Substitutions in an antibody Fv designed against a DUF2922 domain-containing protein

Target, a DUF2922 domain-containing protein from Dethiosulfovibrio: MKTVKMTFGRSDGTKKSISLKHAKETLTETEVRTAMQSVIDNGAVLPAVTTIVEAELIDRTVEEIITQ

Starting Fv, with heavy and light chains each numbered sequentially: VH: QVQLQESGPGLVKPSETLSLTCTVSGGSITNFVDYWGWIRQPPGKGLEWIGSINYSGTTYYNPSLKSRVTISVDTSKNQFSLKMNSMTAADTAVYYCARLVIGFPDYSPGFPTFMFAYWGQGTLVTVSS VL: QSALTQPPSVSGAPGQRVAISCTGSSANIGAGYSVHWYQQLPRTAPKLLIYGGSERASGVPDRFSGSQSGTSASLVITGLQPEDEADYFCQSLDSNTRAEVFGTGTKVTVL

The predicted pose of the binder on its target:
């Protein structure tokens, strides 16, 4: 299971990140930009976000070195 | 602009599986922040969220129904579907498909929230022998 | 029982004000999750009315307003009209059940 972390900017210079689970193996820049623009256009994040800053596809694995 | 149309049988026998399809027109199931959901309403009663899916197959289910529900998406047909096993008379309801808008509240434990922005007309499913 | 409780019915004469409560808990409205409201006219699908606690959906008249505070939300209809006779449902995420939950529903009757 991978996670898409999307970071937006506001008109006042602050930033906001949101994350979603992503079931598919791949994710293109076009798909991400289209989705992030939809978030902006739909007002899905408040206070309003206005710009696309960055996005990351995160795949986390954990190895327990010490267990009980 | 986006229109949703439910299709499937109106009558299901007890213990059998319900299979419904929602066909989306006037837009595409291609944006991973767009979610597509199923909701039901027993006659004369309230609304129950069943589950939601995006184009990538990421799904969220109502935990009270999760053991017998499968939601799937077919982007090539611009459709998403509901299967619900082991139907009983208590499952008689109008079933709606919907386009959902997600939100991200600051005080959430990291769950997306869903707003049911556009609804299909609904289809009555009766469970009877 | 639903995590969001509404009065079963409210009524008013044309032109009057009615208010519909949506009572939740610290697991839903009290956790800061937005409340959305839906209008269901007789024999029709629900329609989004208010979102984000207080924002009107496109085409919704100014006489509809929403608010939320603490563990509760309210939908207010001023200048009640005959076409407002419908069922109204609130909705929010509930972190205990990990589900989107609709309120018990309120029938508004215009006298």
């Amino acid at each position: 299971m991978k996670t898409v972390k999307m970071t937006f900017g506001r008109s006042d210079g602050t930033k906001k990140s949101i994350s979603l689970k992503h079931a598919k193996e791949t994710l293109t820049e076009t798909e991400v930009r289209t989705a992030m623009q939809s978030v902006i256009d739909n007002g899905a994040v408040l206070p309003a976000v206005t710009t696309i800053v960055e996005a990351e596809l995160i795949d986390r694995t954990v190895e327990e070195i010490i267990t009980q | 602009q986006v229109q949703l149309q439910e299709s499937g049988p109106g009558l299901v026998k007890p213990s059998e599986t319900l299979s419904l399809t929602c066909t989306v027109s006037g837009g595409s199931i291609t944006n991973f922040v767009d979610y597509w959901g199923w909701i039901r309403q027993p006659p004369g009663k309230g609304l129950e969220w069943i589950g939601s899916i995006n184009y990538s197959g990421t799904t969220y289910y109502n935990p009270s129904l999760k053991s017998r529900v499968t939601i799937s998406v077919d982007t090539s047909k611009n459709q998403f579907s509901l299967k619900m096993n082991s139907m009983t008379a208590a499952d008689t309801a109008v079933y709606y498909c919907a386009r959902l808008v997600i939100g991200f509240p600051d005080y959430s434990p990291g769950f997306p929230t869903f707003m049911f922005a556009y609804w299909g007309q609904g289809t009555l499913v009766t469970v009877s022998s | 029982q639903s995590a969001l409780t509404q009065p079963p019915s409210v009524s008013g004469a044309p032109g009057q004000r009615v208010a519909i409560s949506c009572t939740g808990s610290s697991a839903n409205i009290g956790a800061g999750y937005s409340v959305h409201w839906y209008q269901q006219l007789p024999r029709t699908a629900p329609k989004l009315l208010i979102y984000g606690g207080s924002e009107r959906a496109s085409g919704v008249p100014d006489r509809f307003s929403g608010s939320q505070s603490g563990t509760s939300a309210s939908l207010v209809i001023t200048g009640l009209q005959p076409e407002d006779e419908a069922d109204y449902f609130c909705q929010s995420l509930d972190s205990n059940t990990r589900a989107e939950v609709f309120g018990t529903g309120t029938k508004v009757t215009v006298l």

All structures and changes in binding described here come from computational prediction, and none is measured.

Step 1. Heavy F32G+T58H comes out far behind the starting design in the prediction. Heavy Phe32, in CDR-H1, sits against a hydrophobic cluster of target Val4, Met6, Leu20, Leu27, Val32 and Ala35, while heavy Thr58, in CDR-H2, hydrogen-bonds to the backbone of target Lys21 and Ala23. The variant has no reliable pose. Glycine probably leaves the cluster uncovered, although losing the threonine hydroxyl may also matter.

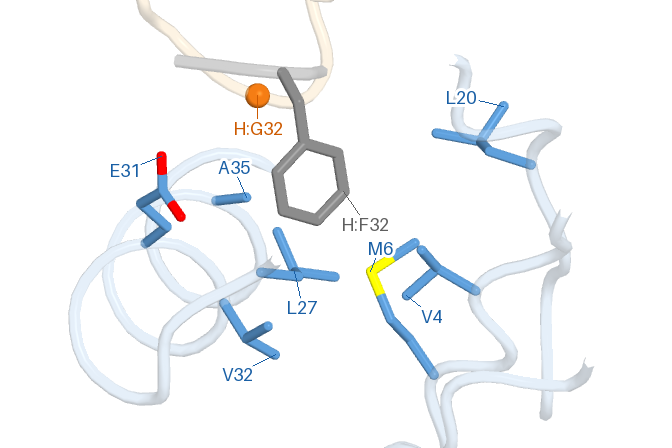
Heavy F32G overlaid on the earlier pose near target Val4, Met6 and Leu27, with the old side chain gray, the new residue orange and target residues blue. Throughout, dashed lines are the polar contacts of just the one model drawn; some don't hold up in repeat predictions, and the text doesn't count them.

Step 2. Heavy F32L+Y35R+F104Y is strongly disfavored by the calculation. In the starting design, heavy Tyr35 grazes target Leu20, and heavy Phe104, in CDR-H3, rests on target Ile18 and Leu20. The new contacts are uncertain, but the substitutions shrink one hydrophobic side chain and bring a charge and a hydroxyl toward a nonpolar surface.

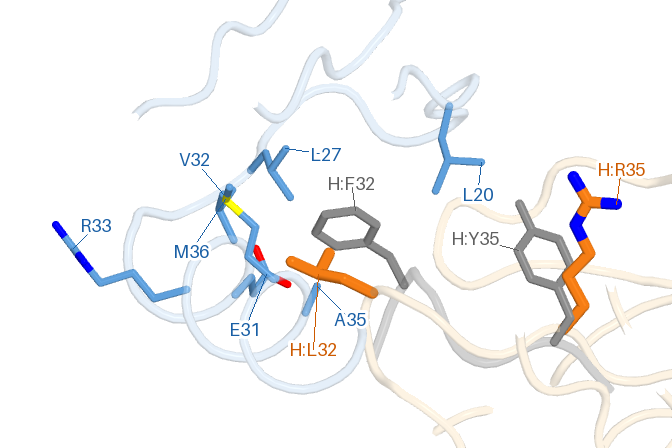
Heavy F32L+Y35R overlaid on the earlier pose near target Leu20, Leu27 and Val32.

Step 3. With heavy S56G+R99G+I102L, predicted binding is reduced. Heavy Ser56 originally meets target Lys24, heavy Arg99 brushes target Asn42, and heavy Ile102 lies against target Leu20. Two new glycines could loosen CDR-H2 and CDR-H3, but the variant cannot be placed with confidence, and the effect of the leucine cannot be separated from theirs.

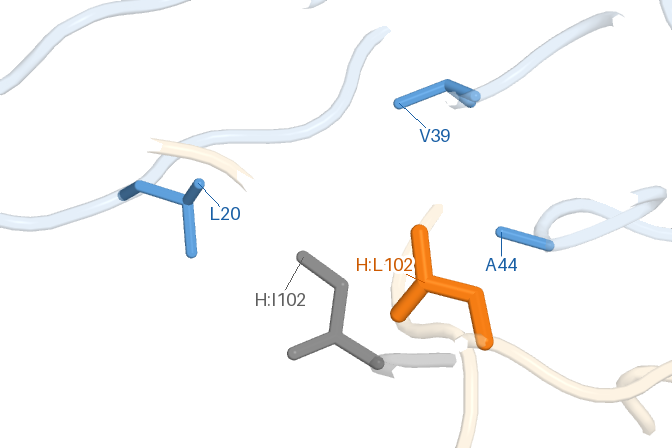
Heavy I102L overlaid on the earlier pose near target Leu20, Val39 and Ala44.

Step 4. Heavy V33Y+P112M is computed to be unfavorable. Heavy Val33 fits against target Met6 and the helical residues Ala35 and Val39, and heavy Pro112 contacts target Leu20. No dependable pose emerges. Tyrosine may be too bulky beside the helix, and methionine removes the backbone restraint that proline provides.

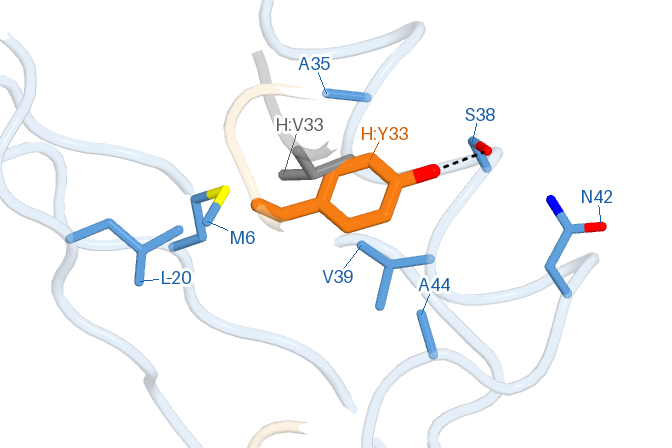
Heavy V33Y with target Met6, Ala35 and Val39.

Step 5. Heavy F32N+V33M greatly reduces predicted binding. The two original side chains cover adjoining nonpolar surface, both touching target Met6 and Ala35. Their replacements have no well-defined contacts, but a small polar amide seems a poor substitute for a phenyl ring, and flexible methionine may fit less neatly than valine.

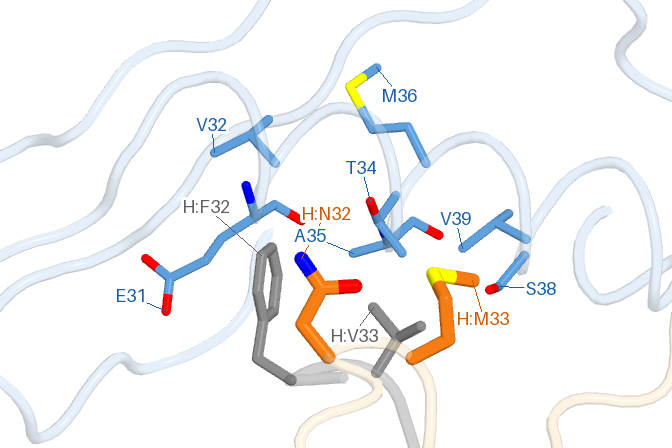
Heavy F32N+V33M overlaid on the earlier pose near target Val32, Ala35 and Val39.

Step 6. Heavy F32W+Y55Q+V101T falls far behind in the prediction. Heavy Tyr55 starts with a hydrogen bond to target Glu31, and heavy Val101 only skims target Asn42. With the variant's placement unresolved, possible causes include tryptophan crowding the hydrophobic cluster and the shorter glutamine failing to reach the carboxylate.

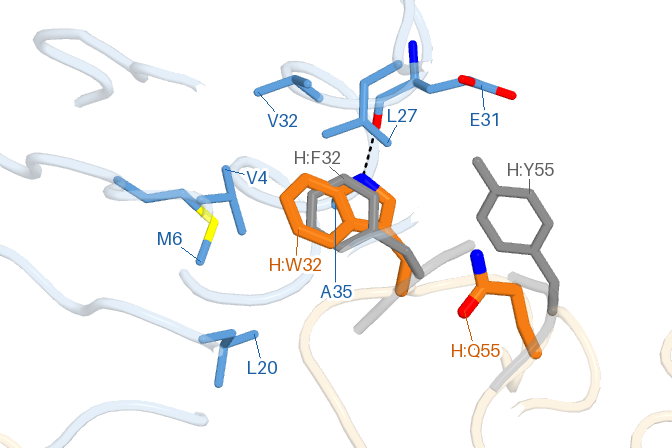
Heavy F32W+Y55Q with target Met6, Leu27 and Glu31.

Step 7. The calculation disfavors heavy V33I+Y55R+F104L. These substitutions enlarge the side chain facing target Ala35 and Val39, replace the hydrogen-bond partner of target Glu31, and remove the ring over target Ile18 and Leu20. Arginine could in principle pair with the glutamate, but there is no trustworthy pose to support this. Shape may matter as much as hydrophobicity at the other two sites.

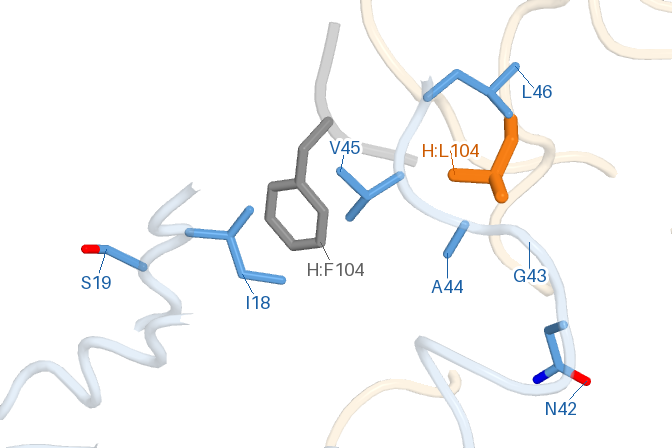
Heavy F104L overlaid on the earlier pose near target Ile18, Val45 and Leu46.

Step 8. For heavy F32L+S56T+I102E, predicted binding is sharply reduced. Glutamate puts a charge where heavy Ile102 meets target Leu20, which would be costly to bury. The ring of heavy Phe32 is also lost, and threonine adds a methyl group near target Lys24. The resulting geometry is uncertain, so the cause cannot be assigned to one site.

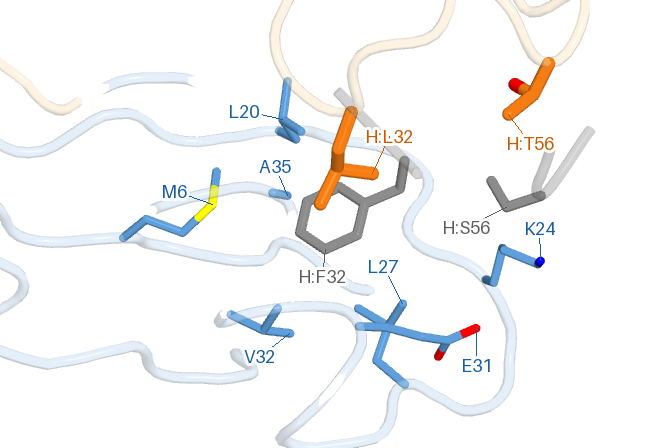
Heavy F32L+S56T with target Leu20, Lys24 and Leu27.

Step 9. Heavy F32S+I102F is computed to be highly unfavorable. Both original residues touch target Leu20, and the variant finds no convincing pose. Serine is probably too small and polar for the hydrophobic cluster, and a new ring at heavy position 102 does not rescue the pair.

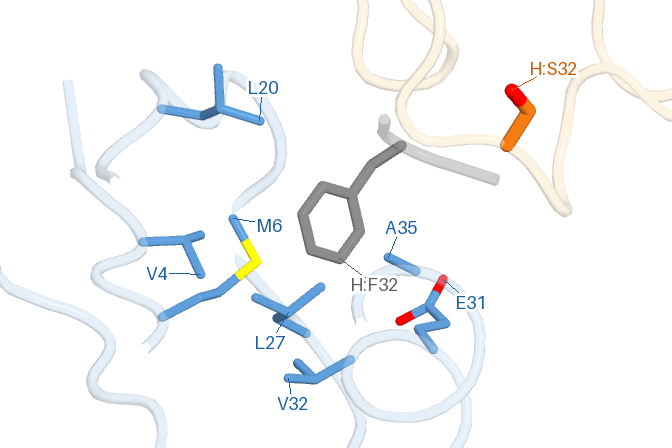
Heavy F32S overlaid on the earlier pose near target Val4, Met6 and Leu20.

Step 10. Heavy N31G+F104W comes out behind in the prediction. Heavy Asn31 lies on target Ala35 and hydrogen-bonds to target Ser38, one helical turn away. Glycine has no side chain to offer this helix, and tryptophan may not fit the space by target Ile18 and Leu20, though the new arrangement is too uncertain to confirm either idea.

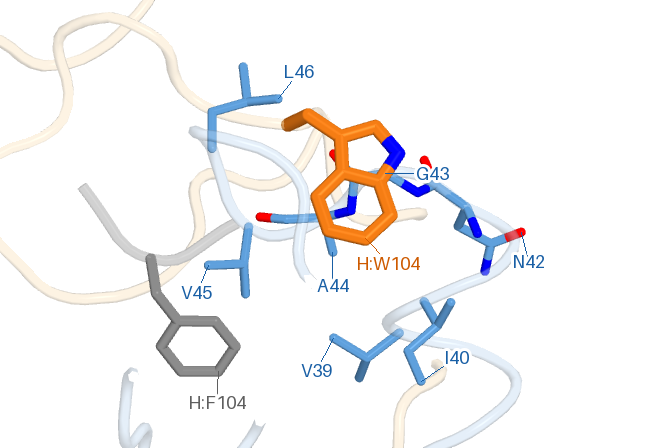
Heavy F104W overlaid on the earlier pose near target Ala44, Val45 and Leu46.

Step 11. Heavy F32W+R99G+G103P is disfavored, leaving the starting Fv as the best design so far. Heavy Arg99 and Gly103 make only marginal contact with target Asn42 and Ala44, respectively. No reliable complex is predicted. Glycine and proline may reshape the CDR-H3 backbone, while tryptophan again adds bulk at the hydrophobic cluster.

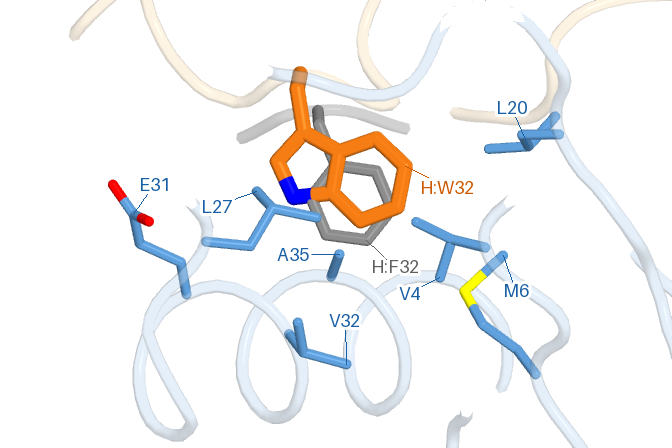
Heavy F32W with target Val4, Met6, Leu20 and Val32.

Step 12. With heavy Y35F+I102L, predicted binding is improved, and both substitutions are carried forward. Heavy Phe35, lacking the hydroxyl, settles against target Leu20, which tyrosine only grazed. Heavy Leu102 keeps the contact with target Leu20, adds Ile18 and Val45, and forms backbone-to-backbone hydrogen bonds with target Ala44 and Leu46. Heavy Val33 also reaches target Ala44, and heavy Val101 reaches target Val45 and Leu46. The gain plausibly comes from engaging this target loop. Heavy I102L also appears in the disfavored step 3, so it does not ensure improvement.

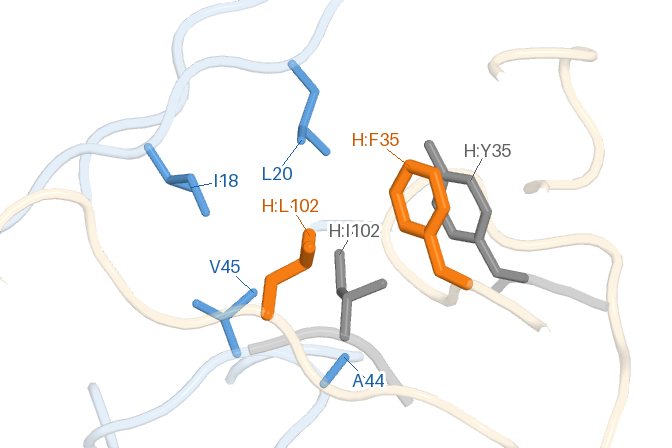
Heavy Y35F+I102L with target Ile18, Leu20, Ala44 and Val45.

Step 13. Heavy S56T+G57H+F104I trails the best design so far in the prediction. In that design, heavy Phe104 contacts target Phe8, Lys16, Ser17, Ile18, Val45, Leu46, Pro47 and Val49, with a backbone hydrogen bond to Leu46. Isoleucine retains only target Ile18. The pose shifts, and heavy Val33 and Val101 lose their new loop contacts. Heavy Thr56 adds target His22, heavy Tyr60 gains target Lys21 and heavy Val101 gains target Asn42, while heavy His57 stays peripheral. These additions apparently do not offset the lost hydrophobic packing.

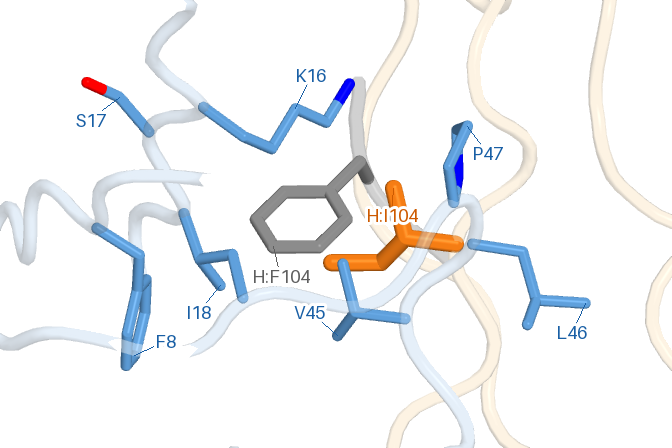
Heavy F104I with target Phe8, Ile18, Val45 and Pro47.

Step 14. Heavy Y55E+S56D+L102F is strongly disfavored by the calculation. Glutamate replaces the hydrogen-bond partner of target Glu31 and may repel it, even if the adjacent aspartate could suit target Lys24. Phenylalanine may also disturb the backbone pairing of heavy Leu102 with target Ala44 and Leu46. The variant's own contacts cannot be established.

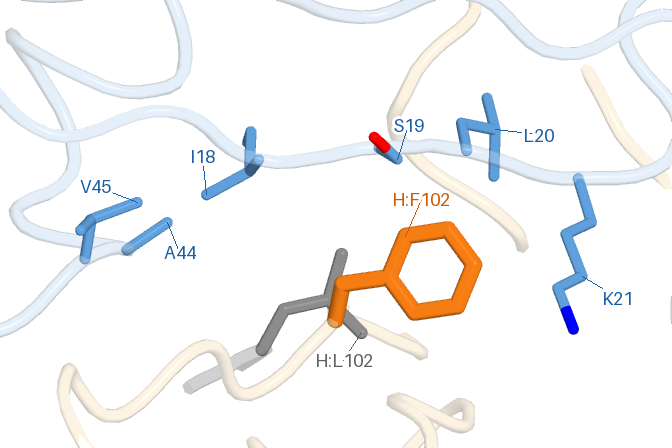
Heavy L102F with target Ile18, Leu20, Ala44 and Val45.

Step 15. Predicted binding drops steeply with heavy V33L+S56Q+L102V. Leucine adds bulk against target Met6, Ala35, Val39 and Ala44, glutamine lengthens the residue beside target Lys24, and valine shortens the reach toward target Ile18, Leu20 and Val45. The pose becomes indeterminate, perhaps because even conservative exchanges upset a close fit.

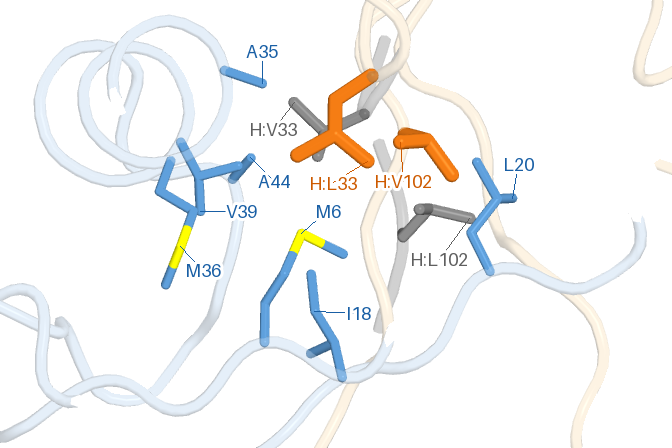
Heavy V33L+L102V with target Met6, Ile18, Leu20 and Val39.

Step 16. Heavy N54Y+G103L+F114Y comes out ahead in the prediction and becomes the best design so far. Heavy Leu103 lies against target Ala44 and Leu46, where glycine made only glancing contact with the loop. Heavy Tyr54 just reaches target His22, and heavy position 114 has no stable contact before or after. As the pose shifts, heavy Phe104 gains a backbone hydrogen bond to target Ala44, and heavy Val101 meets target Asn42. Heavy Val33 trades target Ala44 for Leu20, which heavy Phe32 and Phe35 release. The leucine's added nonpolar surface is a plausible contributor, but it is not tested alone.

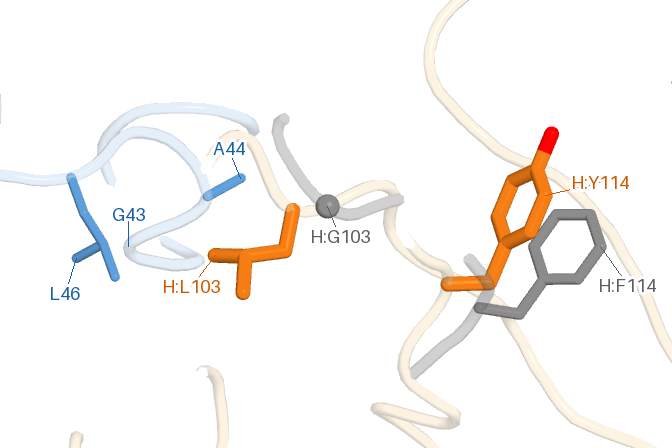
Heavy G103L+F114Y with target Gly43, Ala44 and Leu46, the old binder overlaid on the new pose.

Step 17. Heavy R99Q+S108D+P109E is favored by the calculation, and all three substitutions are kept. None of the new residues contacts the target steadily, and the faint contacts of heavy Arg99 with target Ser38 and Asn42 disappear. Elsewhere, heavy Phe32 regains target Leu20. Contacts at the substituted sites do not explain the result; a more negative or differently shaped CDR-H3 may act indirectly.

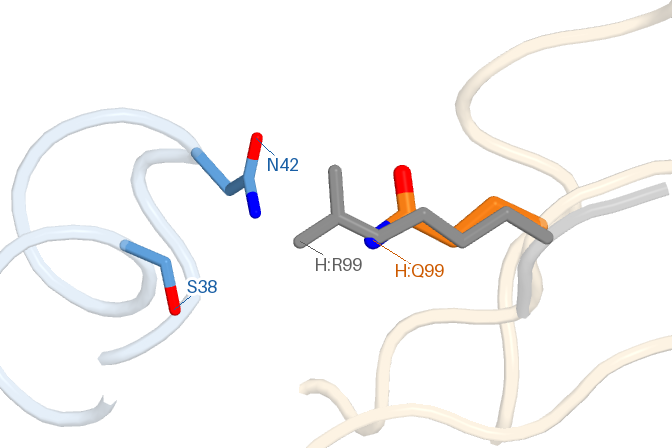
Heavy R99Q with target Ser38 and Asn42.

Step 18. Heavy L103G+P112Y is computed to be highly unfavorable relative to the best design so far. Glycine removes the side chain resting on target Ala44 and Leu46, and the variant has no credible pose. This agrees with a useful role for heavy Leu103, but heavy Pro112, though no longer in steady contact with the target, may help hold CDR-H3 in shape.

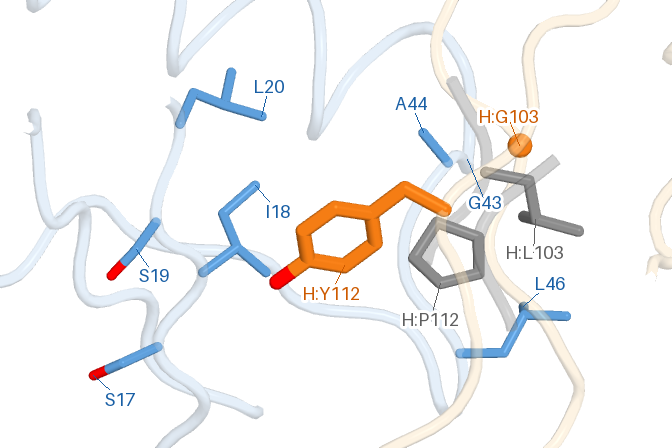
Heavy L103G+P112Y with target Ile18, Leu20, Ala44 and Leu46.

The best design overall is that of step 17, which carries heavy Y35F+N54Y+R99Q+I102L+G103L+S108D+P109E+F114Y and an unchanged light chain. Its interface is modelled with confidence, and its predicted binding is far better than that of the starting Fv.

Final sequence: VH: QVQLQESGPGLVKPSETLSLTCTVSGGSITNFVDFWGWIRQPPGKGLEWIGSIYYSGTTYYNPSLKSRVTISVDTSKNQFSLKMNSMTAADTAVYYCAQLVLLFPDYDEGFPTYMFAYWGQGTLVTVSS VL: QSALTQPPSVSGAPGQRVAISCTGSSANIGAGYSVHWYQQLPRTAPKLLIYGGSERASGVPDRFSGSQSGTSASLVITGLQPEDEADYFCQSLDSNTRAEVFGTGTKVTVL

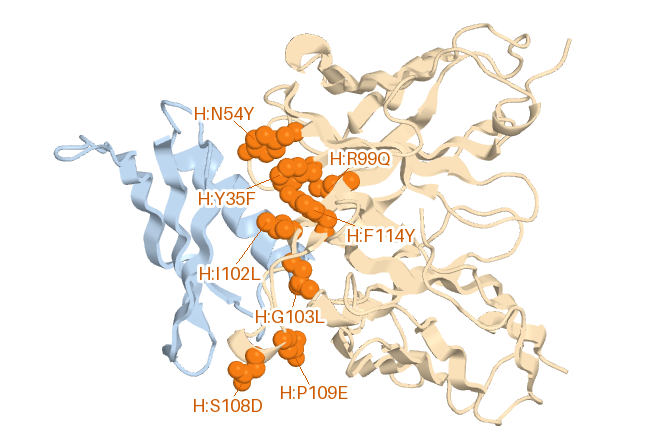
The whole final complex, with the target pale blue, the binder pale orange and side chains that differ from the start as orange spheres.

The predictions favor a binder that covers two neighboring hydrophobic areas of this target. At the first, heavy Phe32 supplies a phenyl ring to target Val4, Met6, Leu20, Leu27, Val32 and Ala35, and compact heavy Val33 extends the coverage to target Val39. At the polar edge, heavy Asn31 hydrogen-bonds to target Ser38, and heavy Tyr55 now rests against target Lys24.

At the second, the predictions favor nonpolar side chains combined with backbone pairing. Heavy Phe104 covers target Ile18, Leu20 and Val45 and makes the backbone hydrogen bonds to target Ala44 and Leu46 earlier made by heavy Leu102. Aliphatic heavy Leu103 lies on the same two target residues, flanked by heavy Val101 on target Asn42 and heavy Asp106 on target Pro47. Light Tyr51 hydrogen-bonds to the backbone of target Gly43, and light Glu55 touches target Leu46.

The calculation disfavors every variant that replaces heavy Phe32, Tyr55, Ser56, Phe104 or Pro112, enlarges heavy Val33, introduces a glycine, or puts glutamate, phenylalanine or valine at heavy position 102. Because all substitutions come in combinations, these are patterns to avoid rather than isolated effects of single residues.